Shaping an antibody against acylphosphatase

A tyrosine sits in a loop of bacterial acylphosphatase, offering an antibody both a ring to pack against and a hydroxyl for hydrogen bonding. Around it lie arginines, a helix with a largely polar face, and a patch built from tryptophan, proline and isoleucine.

Here is the target: MRSVKLKIYGKVQGVYFRVHTQENARQLSLNGYVKNCPDGTVEALAEGDDKNVEAFIEWCRKGPIEASVLRVDIHESTVKNYSGFAILRD

And here is the starting antibody Fv: VH: QVQLVQSGAEVKKPGASVKVSCKASGYTSTDGVINWVRQAPGQGLEWMGWIDVDDGETNYAQKVQGRVTMTADTSTSTAYMDLRSLRSDDTAVYYCARALDSADYPSFYAMAVWGQGTTVTVSS VL: DIVMTQTPLSLSVTPGQPASISCKSSQSLVYFLGRTYLYWYLQKPGQPPQLLIYEASNRFSGVPDRFSGSGSGTDFTLKISRVEAEDVGIYYCMQTLRSPHTFGQGTKVEIK

Structure prediction before any mutation:
């Protein structure tokens, strides 16, 4: 059981990032969230099986086909037992 | 049990604008993406774009970029598609459509629920 | 744009006989985790389109098991094992991997 928070830099908004991330997280049986940040980045939190969290990190480095991911900052987090994987909107 | 109910038929002249509404009812969804698809008489389906109704993020097909604005009002669960500078080749039935909000259908762009369609006729 | 090409464009079928519709994309529709961004819709006369198949091979809820989707990469097939009168309409494949999302030209299926 592992939880990570990711900050994703690049051309990552307006490119389906949140929708694809939610779909991939659900397929990987991960809980958490994804959101667009005001600074143009995408933030995600994923918690679940260690192997599937690693696959999720690989997704965030790759991004949707229309995205240009320049950098992903990864921070270990405590498991918070999120229910499902949500797109958060301000 | 989610239903999409669209506004009624419109007749417009070239150069005018049209705004089609799409009201959702039934089970509340956490995934708020509405697609817009049109179909000219006797022709196939053409995707126009989508809107995330909760935060206003949009993606428009290049063919209509610059002429279309998609908006939403979350207090009324209604999405809107505004098409400006109408031409005769914009004559079509306009549909809104969305995915089911269910973990059992993990295909976010699968348009499982469709509105009844709105006929827009552009003629002089 | 990803071009979606359907063949045939029209199909006349004796009731109870099989039908097969091909859809080819100009680019692979497979991406992360092997997911395939290909969908099939049926538009019956006078109706909005209805979803038949999502992600190439999964039948949507309520779709009879005589409908099946298959294929990978760029080549996809929708099969109807025994065509019934209610299956009449226009069948569309659609990709959602890249904007703009694009449909095939449609295949009209009718009973002869």

All the structures here are computed, and every verdict on binding is a prediction drawn from a modeled interface, not a measurement. Antibody residues carry H: or L: for the heavy or light chain and are numbered sequentially along each chain; target residues have no prefix.

Our tyrosine is Y16, and at the outset it meets both antibody chains. Acidic residues in CDR-H2 face R18 and R89, CDR-H3 lies against V19, H20 and E23, and CDR-L1 reaches from N24 and Q27 across to W59 and I65. Each variant is built on the best design so far, the reference, and compared with it.

1. With L:F32Y in CDR-L1 and L:H101R in CDR-L3, predicted binding is reduced. In the reference, L:F32 rests on N24 and W59, while L:H101 only grazes Y16. The variant cannot be placed reliably on the target, so we cannot tell how the added hydroxyl or charge is accommodated. The starting design remains the reference.

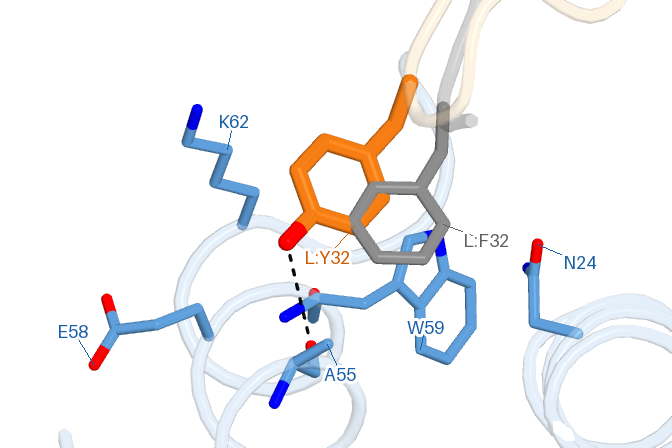
L:F32Y near N24, W59 and K62, with the old side chain in gray, the new one in orange and target residues in blue. Throughout, dashed lines are the polar contacts of just the one model drawn; the text counts only contacts that most of the models share.

2. Together, H:G32Q in CDR-H1, H:W50D in CDR-H2 and L:L97I in CDR-L3 are expected to enhance affinity greatly. The tryptophan simply packs against Y16; the smaller aspartate keeps that contact and adds hydrogen bonding, suggesting that Y16 welcomes a polar partner. L:I97 settles against I65, which the leucine only brushes, and H:Q32 makes no lasting contact. Salt bridges from H:D52 to R18 and L:R98 to E66 are lost. We cannot divide the credit, and all three substitutions enter the reference.

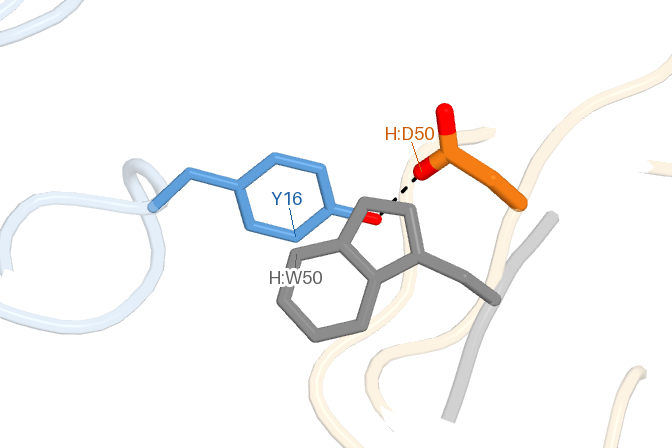
H:W50D beside the target's Y16.

3. Combining H:F108Y and H:Y109I in CDR-H3 with L:L33F in CDR-L1 is predicted to be harmful. H:Y108 keeps V19 and E23 but gives up Y16 and H20, and H:I109 loses even the tyrosine's faint touch on H20. L:F33 trades Q27 for N24, while its neighbor L:F32 moves from N24 toward K62. Thinner coverage of Y16 may contribute. The reference stands.

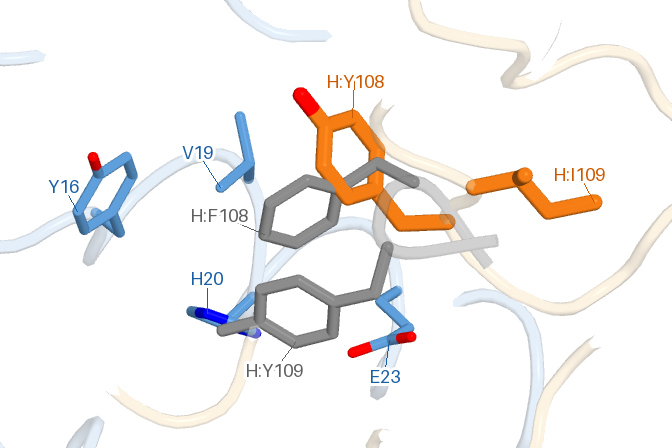
H:F108Y and H:Y109I with Y16, V19, H20 and E23.

4. Next come H:Y109W and, in CDR-L1, L:R35I, which are expected to reduce affinity. The tryptophan reaches much further, covering Y16, V19, H20 and E23 and hydrogen bonding to E23. But isoleucine cannot reproduce the arginine's salt bridge to E23 or its hydrogen bonds to N24 and Q27. Extra packing may be poor compensation on so polar a helix face. Neither substitution is kept.

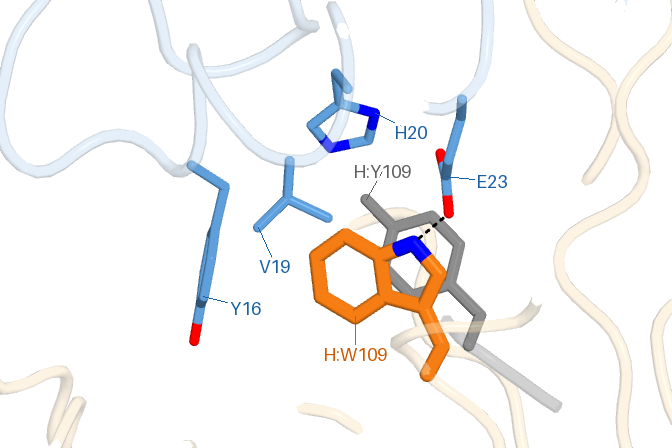
H:Y109W against Y16, V19, H20 and E23.

5. For H:D55V and H:E57A in CDR-H2, joined by L:L33Y, predicted binding is sharply reduced. Both acids form salt bridges with R18 in the reference, and H:E57 also hydrogen bonds to the G14 backbone. The variant has no dependable binding orientation. Removing charges that complement R18 is a plausible cause, although L:L33, which lies on Q27 and L28, changes too. We keep the reference.

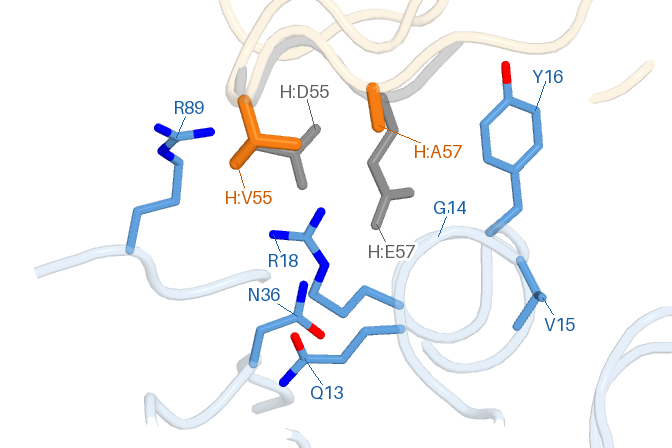
H:D55V and H:E57A near G14, Y16, R18 and R89, with the variant laid onto the earlier design's pose.

6. The trio of H:V33Y in CDR-H1, H:F108Y and the reversion L:I97L is predicted to be helpful. H:Y33 packs against Y16 and V19, which the valine hardly reaches. H:Y108 stays on V19 and now hydrogen bonds to Q22, and L:L97 holds I65 as the isoleucine does. H:D52 regains R18, and H:N59 gains a hydrogen bond to Y16. H:F108Y also appears in variant 3, so its value may depend on its company: here another ring covers Y16 as it withdraws. This becomes the reference.

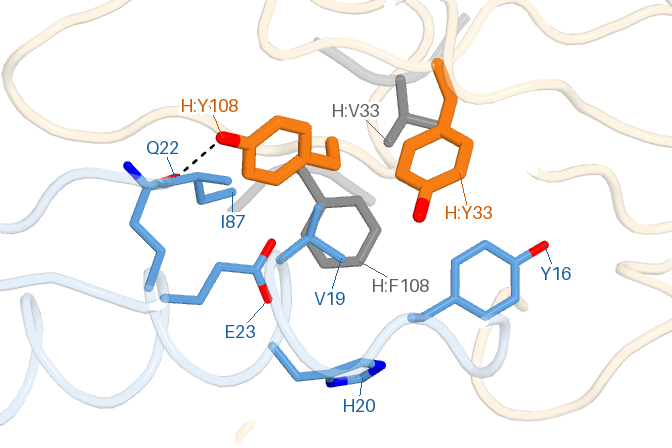
H:V33Y and H:F108Y among Y16, V19, Q22 and E23.

7. After H:A103L and H:Y105F in CDR-H3, predicted binding is essentially unchanged. H:103 only skims R26 as either alanine or leucine, and neither ring at H:105 holds a contact. These side chains seem too peripheral to matter much, and the reference stays.

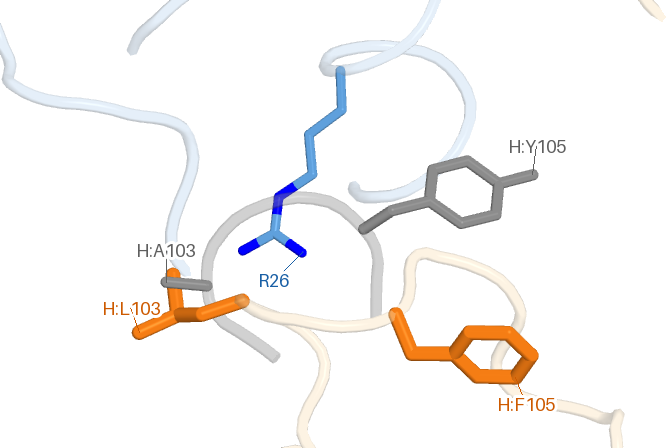
H:A103L and H:Y105F shown with R26.

8. Pairing H:P106A in CDR-H3 with L:L97G is expected to reduce affinity substantially. H:106 remains at the fringe of E23, but glycine has no side chain to press against I65. L:Y31 also loses W59, K62 and its hydrogen bond to the G63 backbone. The leucine may help seat CDR-L1, though losing proline's rigidity could matter as well. Both substitutions are dropped.

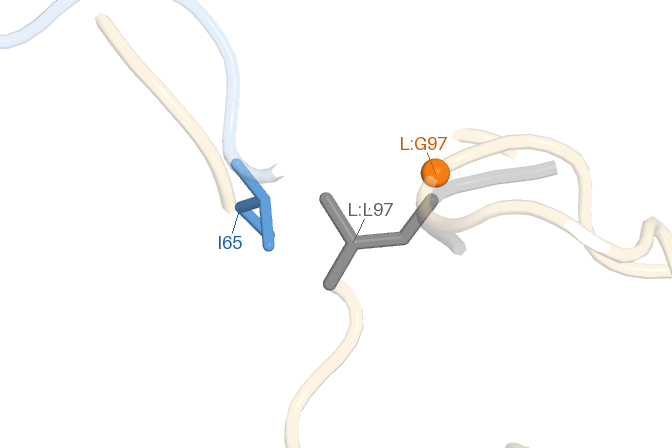
L:L97G opposite I65.

9. H:D31R in CDR-H1, together with L:L97A, is predicted to be very harmful. The aspartate's salt bridge to R89 disappears, and the arginine, now sharing that residue's charge, packs on I87 instead. Alanine scarcely reaches I65, and L:Y31 again comes away from W59 and K62. That echo of variant 8 suggests L:97 needs hydrophobic bulk. The reference is retained.

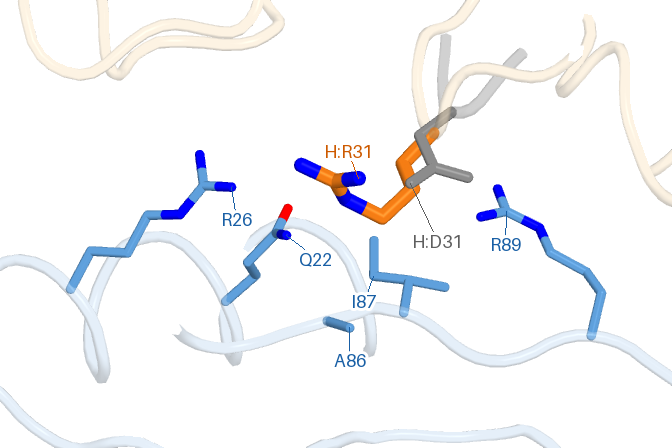
H:D31R near I87 and R89.

10. With H:D31N and, in CDR-L3, L:S99L, predicted binding is improved. Asparagine replaces the salt bridge to R89 with a hydrogen bond and also packs against I87, so a charge seems dispensable here. L:L99 preserves the serine's backbone hydrogen bond to E66 and adds packing on Y16 and E66. Either could supply the gain, and both join the reference.

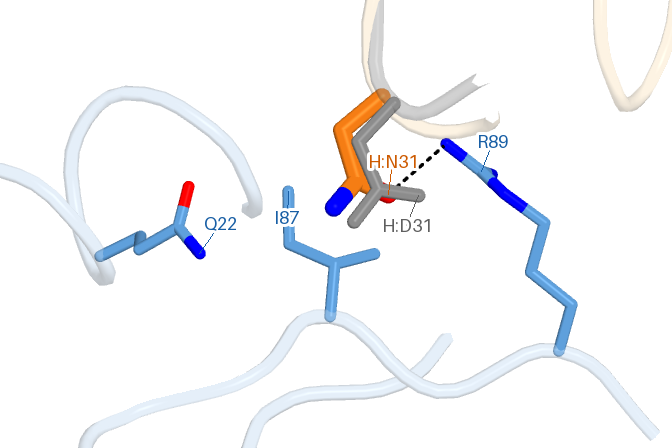
H:D31N with Q22, I87 and R89.

11. The set H:Q32P, L:L33F and, in CDR-L3, L:R98K is expected to reduce affinity. Proline picks up V19 and R89, but neighboring H:N31 loses I87 and R89. L:F33 extends to A55 and W59 while leaving Q27, and L:F32 again slips off N24. Lysine packs on I65 as arginine does. The new contacts seem to come at the expense of established ones, and the reference holds.

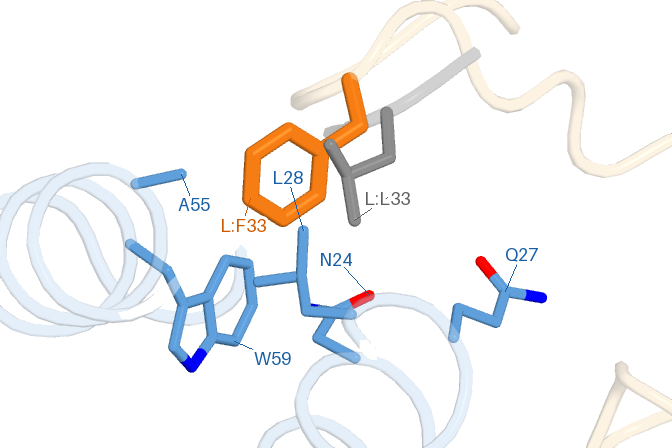
L:L33F among N24, Q27, L28, A55 and W59.

12. Changing CDR-H3 with H:P106G and H:S107L is predicted to be harmful. Both positions only brush E23 before and after, and H:N31 loses its hydrogen bond to R89. Direct contacts explain little here; altered loop flexibility is one possibility. We stay with the reference.

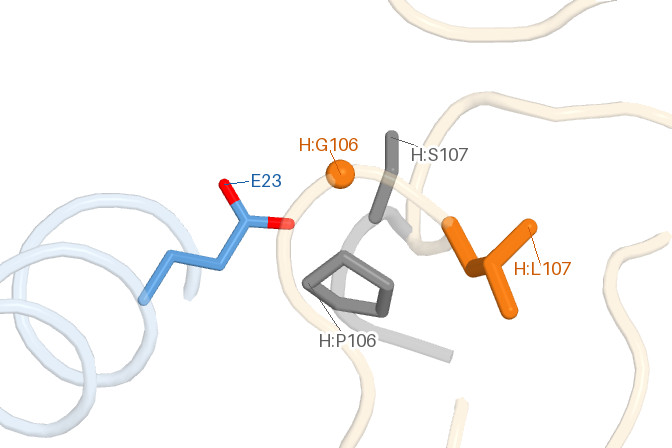
H:P106G and H:S107L near E23.

13. When H:Q32P, H:S107L and L:L33F come together, predicted binding is strongly reduced. H:P32 meets R89, but H:N31 again loses both partners, perhaps because proline constrains the local backbone. H:L107 remains marginal at E23. L:F33 abandons Q27 without reaching A55 or W59, and L:F32 leaves N24. Nothing is carried forward.

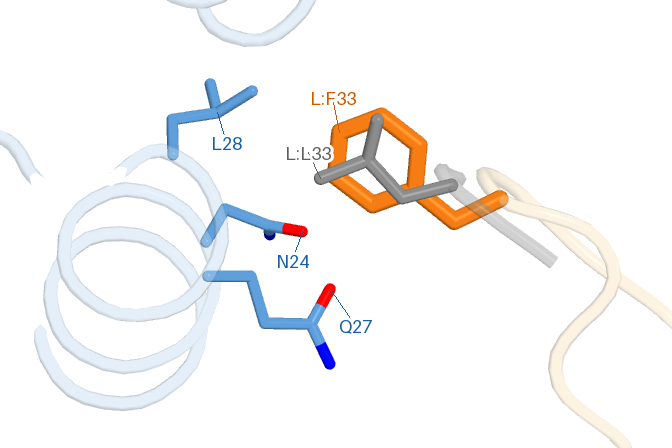
L:L33F with N24, Q27 and L28.

14. L:L33F, this time with H:D104E in CDR-H3, is expected to reduce affinity. Neither acid at H:104 has a stable contact, which points toward the phenylalanine without proving its role. It reaches A55 and W59, but once more Q27 is lost and L:F32 shifts off N24. H:Y109 and L:Y37 also lose their hydrogen bonds to H20. The ring may crowd its neighbors, and the reference is unchanged.

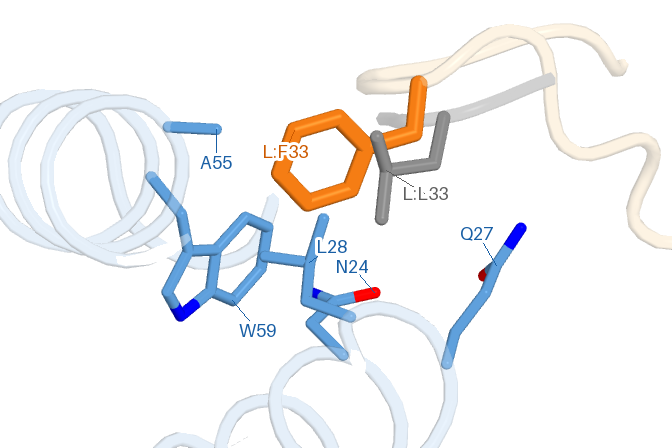
L:L33F beside N24, Q27, L28, A55 and W59.

15. Taken together, H:N31T, H:D50V and L:F32N are predicted to be severely harmful. Threonine holds neither I87 nor R89. Valine still packs against Y16, but its side chain cannot hydrogen bond. L:N32 keeps W59 and loses N24, while L:Y31 also leaves W59. With losses spread across the site, no single substitution can take the blame. We keep none of them.

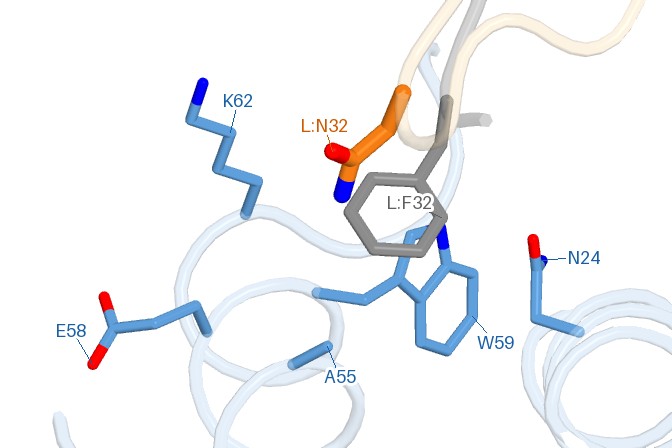
L:F32N near N24, W59 and K62.

16. With L:Y31W and L:L33P in CDR-L1, predicted binding is greatly reduced. Tryptophan keeps K62, P64, I65 and the hydrogen bond to G63, yet misses W59 despite its size. Proline touches W59 but surrenders N24, Q27 and L28, and L:R35 loses its hydrogen bond to Q27. The loop appears less well matched to the helix, so the reference remains.

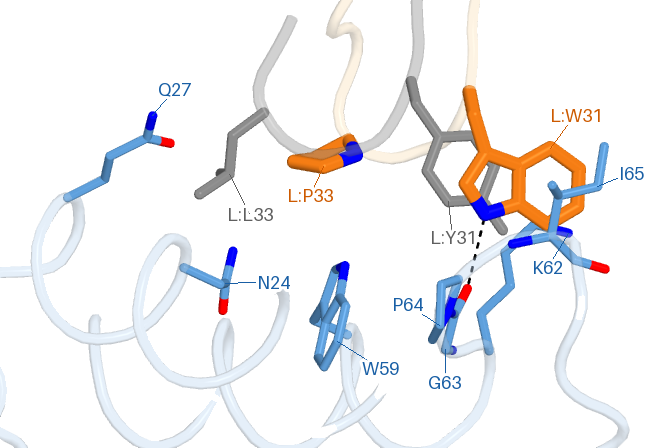
L:Y31W and L:L33P with N24, Q27, W59, K62 and I65.

17. H:D52E and H:E57D in CDR-H2, plus L:F32Y, are expected to reduce affinity markedly. Charge is conserved, but the longer H:E52 bridges to R89 and no longer to R18. The shorter H:D57 keeps R18 and touches G14, but loses the hydrogen bond to N36. L:Y32 trades N24 for K62, and L:Y31 loses W59 and K62. Reach may matter as much as charge, though the hydroxyl could also be responsible. The reference stands.

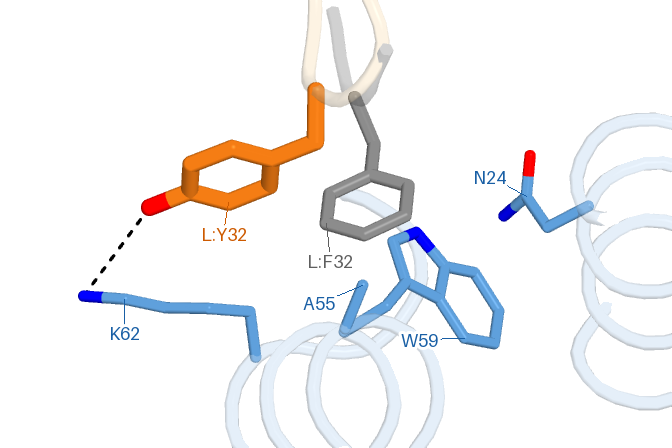
L:F32Y among N24, A55, W59 and K62.

18. The combination of H:Y109W, L:L33I and L:R98W is predicted to be highly harmful. H:W109 adds V19 and exchanges the hydrogen bond to H20 for one to E23. L:I33, branched closer to the backbone than leucine, retains L28 but loses N24 and Q27. L:W98 packs on I65 with no new partner. Larger rings apparently fail to offset the losses, and the variant is set aside.

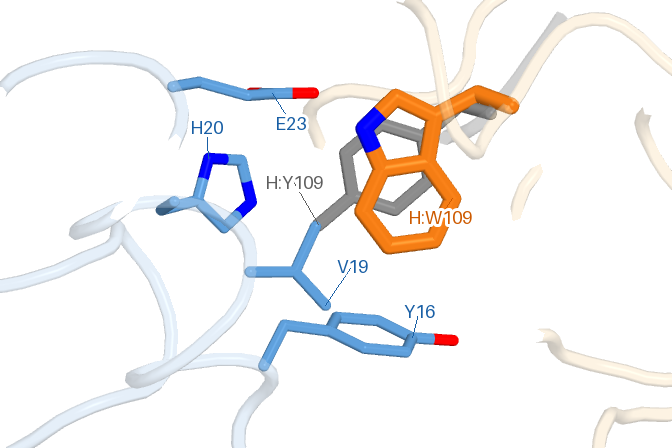
H:Y109W beside Y16, V19, H20 and E23.

The best design overall is variant 10, carrying H:D31N, H:G32Q, H:V33Y, H:W50D, H:F108Y and L:S99L. Its interface is modeled with confidence, and its predicted binding is greatly improved over the start.

Here is its sequence: VH: QVQLVQSGAEVKKPGASVKVSCKASGYTSTNQYINWVRQAPGQGLEWMGDIDVDDGETNYAQKVQGRVTMTADTSTSTAYMDLRSLRSDDTAVYYCARALDSADYPSYYAMAVWGQGTTVTVSS VL: DIVMTQTPLSLSVTPGQPASISCKSSQSLVYFLGRTYLYWYLQKPGQPPQLLIYEASNRFSGVPDRFSGSGSGTDFTLKISRVEAEDVGIYYCMQTLRLPHTFGQGTKVEIK

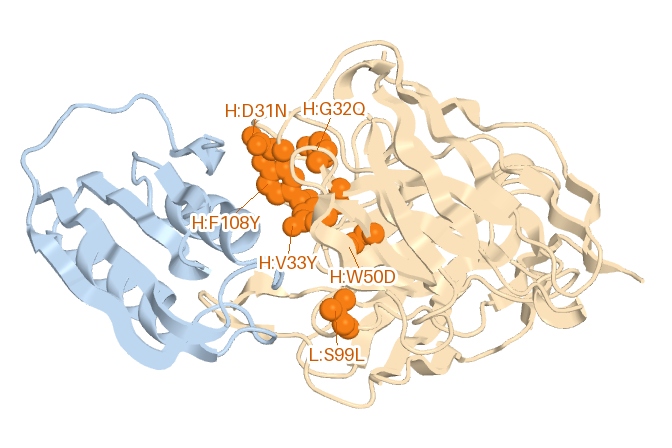
The final complex, with the target in pale blue, the antibody in pale orange and side chains that differ from the start as orange spheres.

So what does this target want? Because substitutions come in groups, the answer rests on patterns. The predictions favor surrounding Y16 with mixed chemistry: hydrogen bonds from H:D50 and H:N59, and packing from H:Y33, H:Y109 and L:L99. At R18 and R89 they favor the acidic cluster of H:D52, H:D54, H:D55 and H:E57, with neutral H:N31 alongside. The polar helix face suits hydrogen bonding partners: H:Y108 for Q22, H:Y109 and L:Y37 for H20, and a positive L:R35 for E23 and Q27. Toward W59 and I65, the preferred arrangement is L:Y31 and L:F32, flanked by leucine at L:33 and a bulky aliphatic side chain at L:97.

The predictions discourage removing or resizing the CDR-H2 acids, shrinking L:97, replacing L:F32 or L:L33, introducing proline at H:32 or tryptophan at H:109, and losing H:P106. Above all, they favor added packing that leaves the neighboring contacts in place.